# Side-chain swaps in a minibinder designed against nucleoside diphosphate kinase

The target was nucleoside diphosphate kinase.

Target sequence: MERTFIMVKPDGVERRLVGEIVRRFEQKGLRLVGMKLLWPDRELAENHYAVHRERPFFQDLVNFITGGPVVAMVWEGPNAVRLTRALIGATNPLDAAPGTIRGDFATEITTNLVHGSDSVETAEKEIALWFRPEELLR

Starting binder sequence: QPPKIVYVYAYPEQKELGKKLKKLAKKELSKLKDNYEVELVTGGDDAKYPGLVIAGKEVANFKGMNKKEMIERLKEAIKELQ

Here is the predicted structure of the unmutated complex.
């Protein structure tokens, strides 16, 4: 069954949106198979954003997610990657439709609340990075 | 000689545009002497803007650009490598 990685970023946690984000994914019919609240260390953050290592804003991204606690999650269901991205909305909240998480709650790209894997391949890598196998349901 | 790595960055929701920019970059880079390997990167929700990186250096910033502007900027950036 397809799985995806979802993370409520420090701004989403500060805004107390964890419950609302979970609610939307459950109501869509996705299965929660892993969830933990943690404060990411720098090494984890750098590996998560490795695709952006050569970008001028790389350190800003790393500094941002290490600046507070996050909620890491794994969701399961048919088309989970595509469905969760549809529920999250566009990367820039100004382009995110009403009814999506970012369209309803975010105003700026730098505080866009939540991360979702953008492909099955990315999801596999992110799940393995953030979770040990015993932290996930079968 | 190993190829120089080129990254075309696009937002995940603009994946089709990203594929077009990747194809265009391959075409324009094929006109140059060096060997290039072009990859499309849509990873991470958290990219602040789309762009073009060649051999570890950001050569184009696509922030706020429409499709036509990105295409023109990409061609210009690659031409500047000559």
């Amino acid at each position: 069954m397809e799985r995806t990685f979802i993370m409520v970023k420090p701004d989403g946690v500060e805004r107390r949106l964890v419950g609302e984000i979970v609610r939307r994914f459950e109501q869509k019919g996705l299965r929660l198979v892993g969830m933990k609240l943690l404060w990411p260390d720098r090494e984890l953050a750098e590996n998560h954003y490795a695709v952006h290592r050569e970008r001028p804003f790389f350190q800003d991204l790393v500094n941002f997610i290490t600046g507070g606690p996050v909620v890491a999650m794994v969701w399961e269901g048919p088309n989970a990657v595509r469905l969760t991205r549809a529920l999250i909305g566009a990367t820039n909240p100004l382009d995110a439709a009403p009814g999506t998480i970012r369209g309803d709650f975010a105003t700026e790209i730098t505080t866009n609340l939540v991360h979702g894997s953008d492909s099955v391949e990315t999801a596999e890598k992110e799940i393995a990075l953030w979770f040990r196998p015993e932290e996930l349901l079968r | 000689q190993p190829p120089k790595i080129v990254y075309v960055y696009a937002y995940p929701e603009q994946k089709e545009l990203g594929k077009k920019l990747k194809k265009l970059a391959k075409k324009e880079l094929s006109k140059l002497k060096d060997n290039y390997e072009v990859e499309l990167v849509t990873g991470g929700d958290d990219a602040k803007y789309p762009g073009l990186v060649i051999a570890g250096k950001e050569v184009a910033n696509f922030k706020g650009m429409n499709k036509k502007e990105m295409i023109e900027r990409l061609k210009e950036a690659i031409k500047e490598l000559q």

All structures and outcomes described here come from computed predictions of the interface, and none was measured.

(1) The first mutant combined two binder loop swaps, tyrosine 11 to aspartate and alanine 47 to isoleucine. Tyr11 had rested against target Thr91 and Ile109, while Ala47 only grazed those residues, His52 and Phe57. The mutant underperformed in silico, leaving the starting design as the running best. Ile47 met target His52, but Asp11 found no lasting partner, and binder Pro12 and Glu13 lost packing contacts. Removing the aromatic ring may have loosened that loop, although the two effects could not be separated.

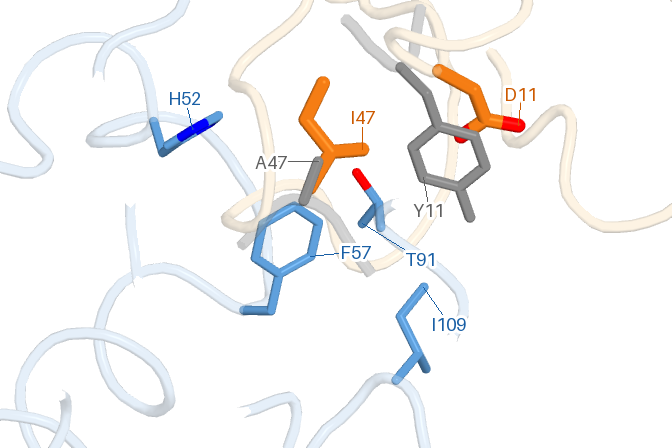
Tyrosine 11 to aspartate and alanine 47 to isoleucine, with old side chains gray, new ones orange, and target His52, Phe57, Thr91 and Ile109 blue. Only one of the repeated predictions is pictured each time, with dashes for its possible hydrogen bonds; the text follows the consensus of the predictions, so the two can differ.

(2) Lysine 48 to arginine was paired with tyrosine 49 to methionine in the same binder loop. Lys48 had touched target Phe57 and Thr110 and formed a salt bridge with Asp60; binder Tyr49 had lain against target Phe57, its backbone hydrogen-bonded to Arg55. The pair was predicted to diminish binding. Arg48 gave up the salt bridge and reached target Leu61 and Ile109, while Met49 retained the tyrosine's contacts. Either the lost charge pair or the lost ring could have been responsible.

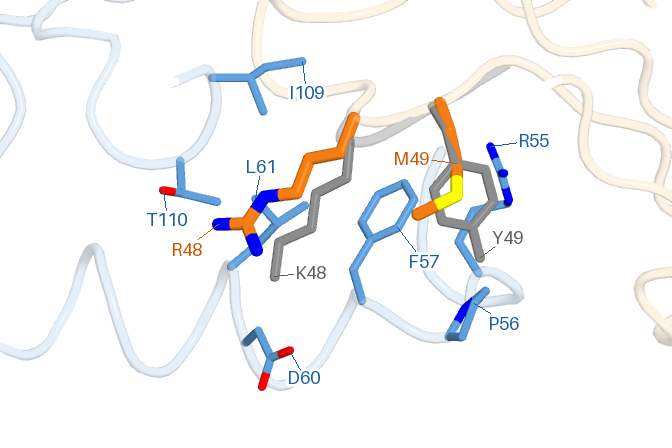
Lysine 48 to arginine and tyrosine 49 to methionine, near target Arg55, Phe57, Asp60 and Leu61.

(3) The next mutant carried tyrosine 49 to serine and valine 53 to tryptophan. Binder Tyr49 had engaged target Arg55 and Phe57, and Val53, on the binder's third strand, had leaned on target Glu54. This was a far poorer predicted binder. It could not be placed reliably on the target, so there were no contacts to show whether shrinking one side chain or enlarging the other mattered more.

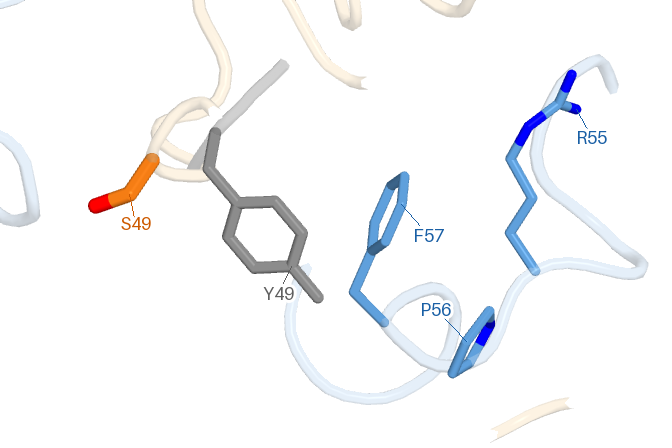
Tyrosine 49 to serine, beside target Arg55, Pro56 and Phe57.

(4) Two binder loop swaps followed, glycine 43 to glutamate and lysine 63 to serine. Gly43 had made backbone hydrogen bonds to target His52 and Asp118, whereas Lys63 had no consistent contact. The mutant outperformed the starting design in silico, and both swaps were carried forward. Glu43 kept the backbone bonds, touched target Val51 and Thr122, and formed a salt bridge with Lys125. Since Ser63 also lacked a partner, the glutamate was the more plausible contributor, but it was never tested alone.

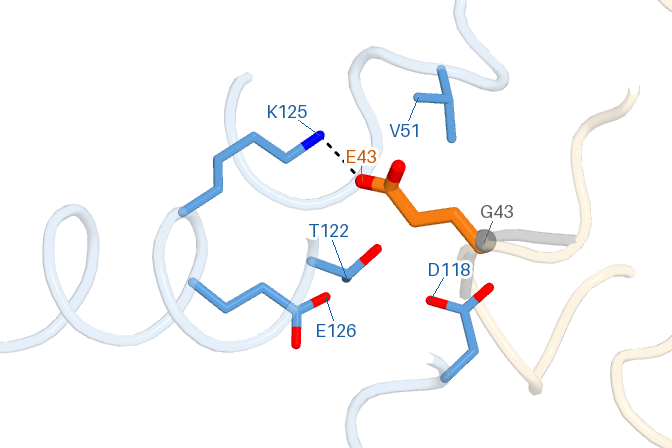
Glycine 43 to glutamate, with target Val51, Asp118, Thr122 and Lys125.

(5) Tyrosine 49 to phenylalanine removed only the hydroxyl from the binder residue that contacted target Arg55 and Phe57. The swap was computed to be highly unfavorable. Phe49 preserved both contacts and added one with target Pro56, so the contacts did not explain the loss. The hydroxyl might help support the binder's own loop.

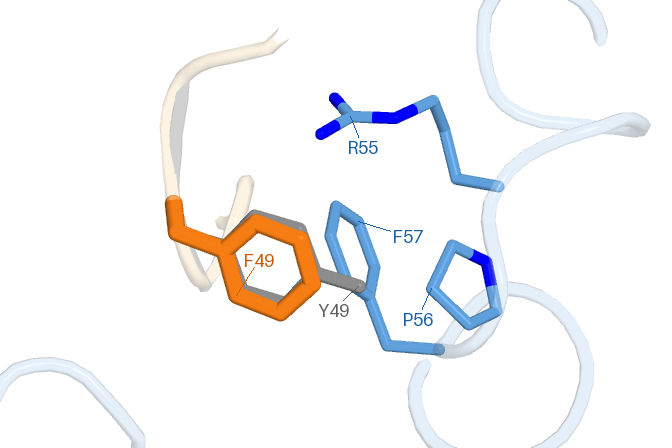
Tyrosine 49 to phenylalanine, next to target Arg55, Pro56 and Phe57.

(6) Glutamate 43 to aspartate was combined with proline 50 to arginine, both at binder loop positions. Glu43 had contacted target Val51, His52, Asp118, Thr122 and Lys125, and Pro50 had just brushed target Arg55. In silico, the mutant underperformed the running best by a wide margin. No dependable bound arrangement emerged. A shorter acid might fall short of target Lys125, and losing proline might slacken the loop, but neither swap was isolated.

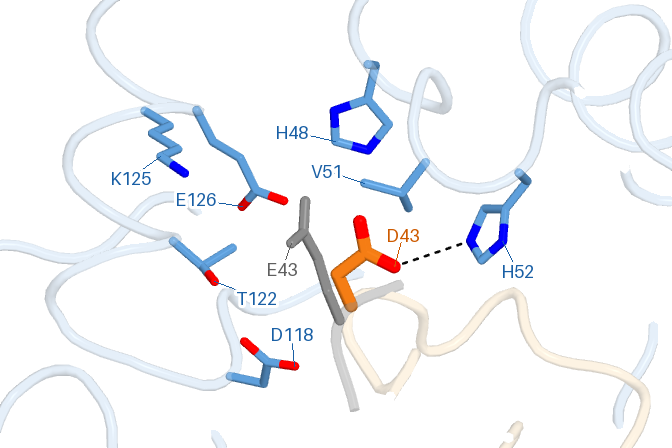
Glutamate 43 to aspartate, among target Val51, His52, Asp118, Thr122 and Lys125.

(7) Threonine 42 to asparagine altered a binder loop residue that had hydrogen-bonded to target Asp118. It was predicted to diminish binding sharply. Asn42 scarcely reached that aspartate, and binder Glu43 now lay close to its like charge. Binder Tyr9 and Val41 also lost their hold on target Val51, suggesting that threonine had helped position this whole stretch.

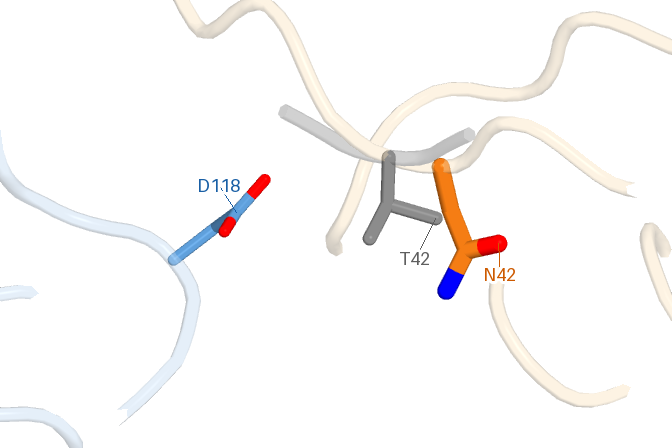
Threonine 42 to asparagine, opposite target Asp118.

(8) Aspartate 45 to glutamine changed a binder loop residue that had formed salt bridges with target Arg85 and Arg102 and hydrogen bonds with Asn112, His115 and Gly116. The result was a poorer predicted binder. Gln45 made only hydrogen bonds, to target Arg102 and the backbone of Gly116. A neutral amide probably could not replace a negative charge beside two arginines.

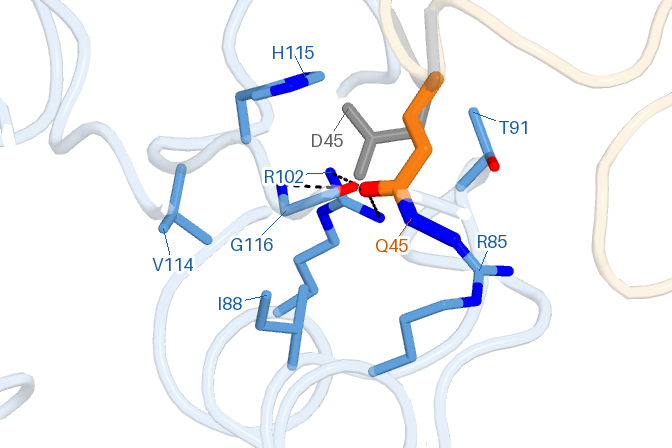
Aspartate 45 to glutamine, with target Arg85, Arg102, His115 and Gly116.

(9) Alanine 47 to valine was made together with tyrosine 49 to phenylalanine. Both binder residues had rested on target Phe57, and the tyrosine's backbone had bonded to target Arg55. The combination was predicted to be very harmful. Val47 lay against target His52 instead, while Phe49 touched target Arg55, Pro56 and Phe57. Because the phenylalanine alone had been very costly in mutant 5, the valine's share remained unclear.

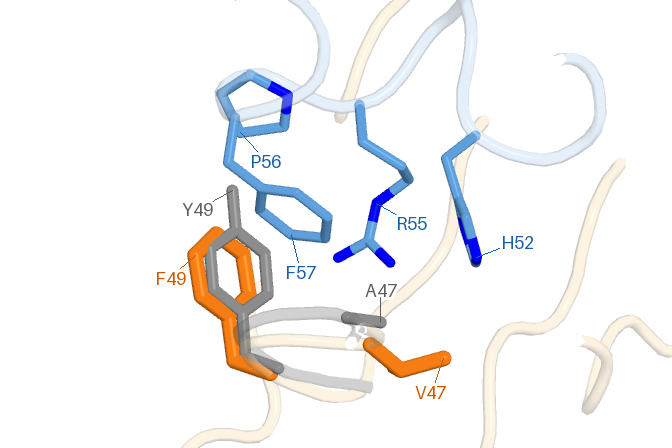
Alanine 47 to valine and tyrosine 49 to phenylalanine, near target His52, Arg55, Pro56 and Phe57.

(10) Glycine 56 to arginine put a long, positive side chain at a binder loop position that had only skimmed target Glu54. The swap was predicted to be harmless but of no clear benefit, and it was not retained. Arg56 lay along target Glu54 and formed a salt bridge with it. The cost of ordering a flexible arginine, or of losing glycine's backbone freedom, may have offset that attraction.

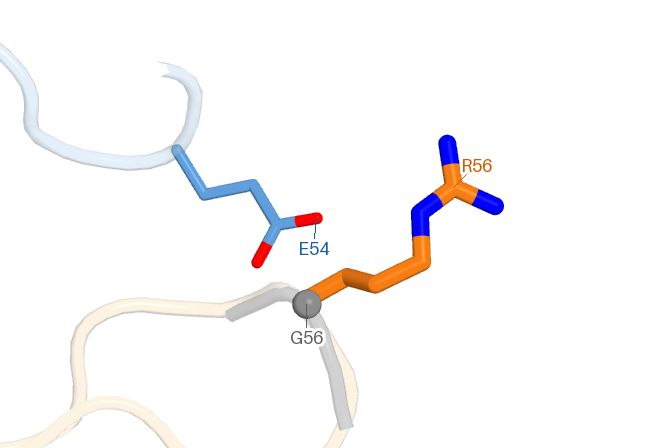
Glycine 56 to arginine, beside target Glu54.

(11) Lysine 48 to tyrosine replaced the binder loop residue that had touched target Phe57 and Thr110 and paired with the charge of Asp60. Predicted to boost binding, it entered the running best. Tyr48 settled against target Phe57, Leu61 and Thr110. Nearby, binder Gly44, Asp45 and Asp46 gained polar contacts with target Asp118, His52 and Arg102, respectively, although binder Tyr9 lost target Val51 and His52. A ring probably suited this largely nonpolar patch better than a flexible, charged chain did.

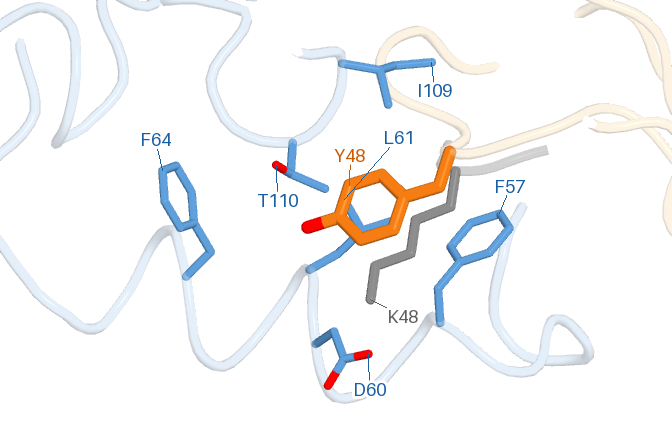
Lysine 48 to tyrosine, among target Phe57, Asp60, Leu61 and Thr110.

(12) Glycine 44 to histidine added a side chain where the binder's loop backbone had hydrogen-bonded to target His52 and Asp118. This mutant underperformed the new running best in silico. His44 touched target His52 but made neither bond, and binder Asp45 and Asp46 lost polar contacts too. The added bulk seemed to keep the loop from seating closely.

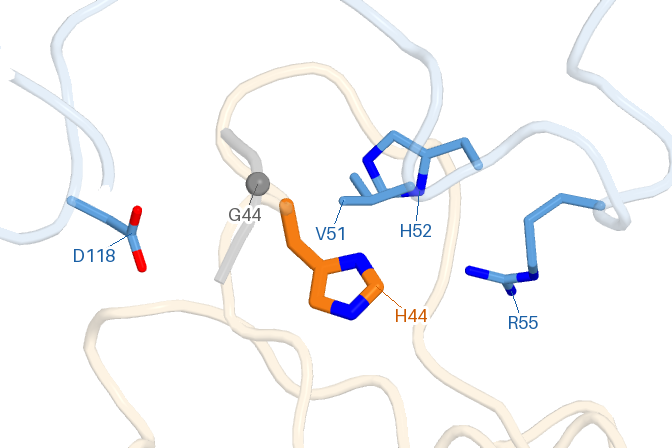
Glycine 44 to histidine, with target Val51, His52, Arg55 and Asp118.

(13) Glutamate 13 to asparagine and glycine 44 to leucine affected separate binder loops. Glu13 had formed a salt bridge with target Arg85, touched Ala90 and hydrogen-bonded to Thr91; Gly44 had bonded to target His52 and Asp118. Together the swaps were computed to be strongly unfavorable. The binder's position on the target became uncertain. Crowding at position 44 would fit the previous result, but loss of the glutamate could also have contributed.

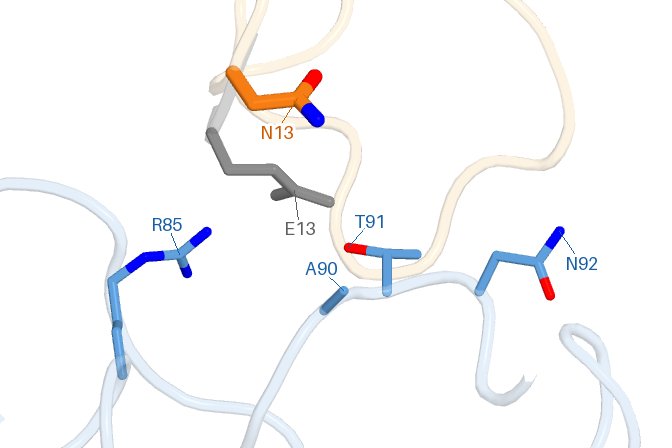
Glutamate 13 to asparagine, near target Arg85, Ala90, Thr91 and Asn92.

(14) Aspartate 46 to glutamate lengthened an acidic binder loop residue by one carbon. Asp46 had formed salt bridges with target Lys9 and Arg102 and hydrogen bonds with target Tyr49, Asn112 and His115. The swap was predicted to be harmful. Glu46 kept its links to target Lys9 and His115 but lost the other polar contacts. With the charge unchanged, the likely cause was a poorer geometric fit.

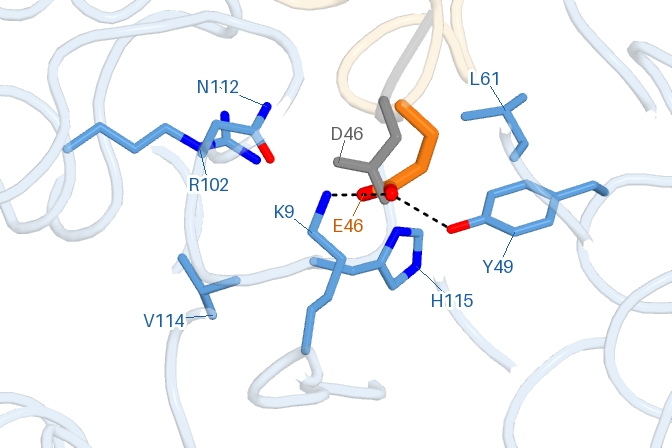
Aspartate 46 to glutamate, among target Lys9, Tyr49, Arg102, Asn112 and His115.

(15) Aspartate 45 to glutamine recurred, now in a binder containing Tyr48. Here Asp45 had bridged target Arg85 and Arg102, touched His115, and hydrogen-bonded to His52, Gly116 and Asp118. The mutant was a poorer predicted binder than the running best. Gln45 made only glancing contact with target His115 and Asp118. Seen in two backgrounds, the loss suggested that this site preferred a short, negative side chain.

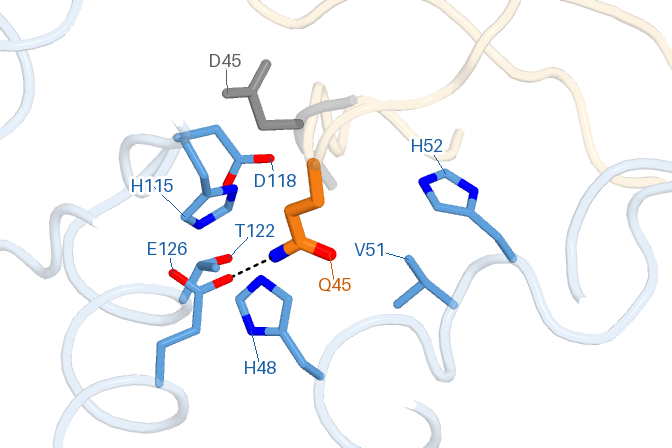
Aspartate 45 to glutamine, beside target His52, His115 and Asp118.

(16) Alanine 47 to lysine introduced length and charge where the binder loop had set a methyl group against target Phe57. The mutant greatly underperformed in silico. Lys47 reached target Phe57 and Asp60, but binder Gly44 and Asp45 each lost a backbone hydrogen bond, and Glu13 lost its salt bridge with target Arg85. Accommodating the lysine probably shifted the binder at the expense of these interactions.

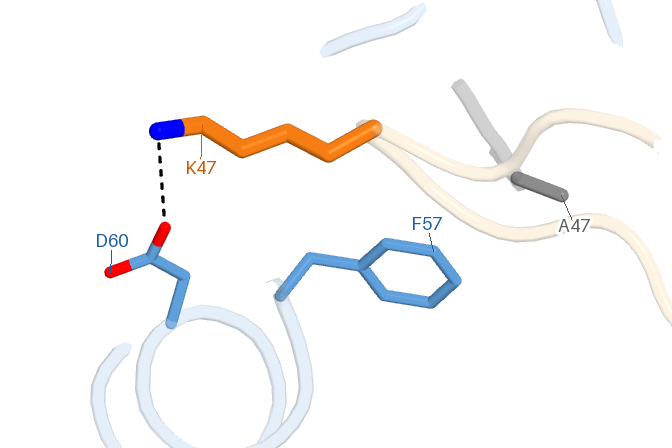
Alanine 47 to lysine near target Phe57 and Asp60, with the old binder superimposed on the new pose.

(17) Tyrosine 7 to lysine changed a residue on the binder's first strand that had made only marginal contact with target Glu54. The swap was predicted to be helpful and was kept. Lys7 lay against that glutamate and formed a salt bridge, the likely source of the gain. A bridge from binder position 56 had brought no clear benefit, so the strand may have offered a better-placed or firmer anchor.

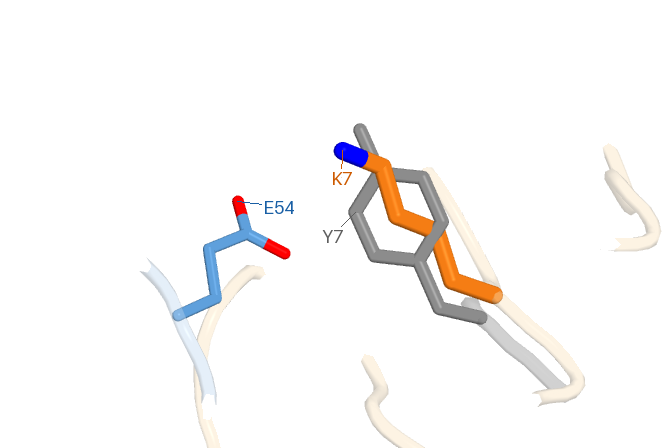
Tyrosine 7 to lysine, opposite target Glu54.

The best design overall was mutant 17, which carried tyrosine 7 to lysine, glycine 43 to glutamate, lysine 48 to tyrosine and lysine 63 to serine. It was a far better predicted binder than the starting design, and its interface was modelled with confidence.

Final binder sequence: QPPKIVKVYAYPEQKELGKKLKKLAKKELSKLKDNYEVELVTEGDDAYYPGLVIAGKEVANFSGMNKKEMIERLKEAIKELQ

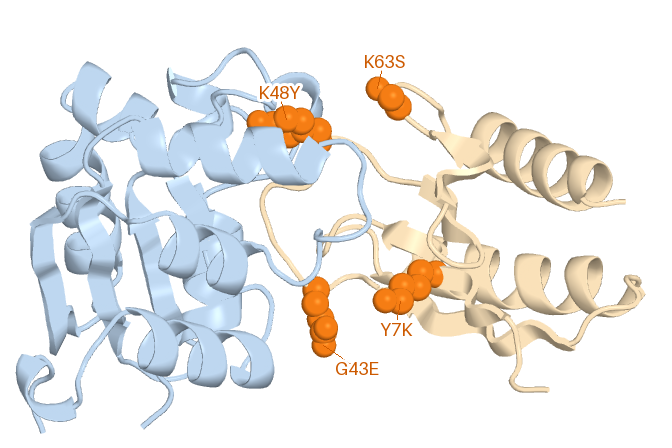
The final complex, with the target pale blue, the binder pale orange, and side chains that differ from the start as orange spheres.

Taken together, the predictions favored an interface built around binder residues 44 to 49. Glycine at 44 appeared to let the backbone approach target His52 and Asp118, while aspartates at 45 and 46 matched the basic site formed by target Lys9, Arg85 and Arg102. A small alanine at 47 and tyrosines at 48 and 49 gathered around target Phe57. Threonine at 42 was also preferred, as was glutamate at 43 with less certainty, although neither was among the final design's main contacts.

Around this core, the favored design set Lys7 against target Glu54, and Tyr9 and Glu58 against target Arg55. Binder Tyr11, Pro12 and Glu13 covered the surface around target Arg85, Thr91 and Ile109. Of these outer positions, only 7 was tested alone.

The predictions argued against adding bulk at binder positions 44 or 47, neutralizing Asp45, lengthening Asp46, or removing the hydroxyl of binder Tyr49. They also suggested that a new contact was not enough in itself, since the favored mutants added contacts while leaving the acidic loop seated.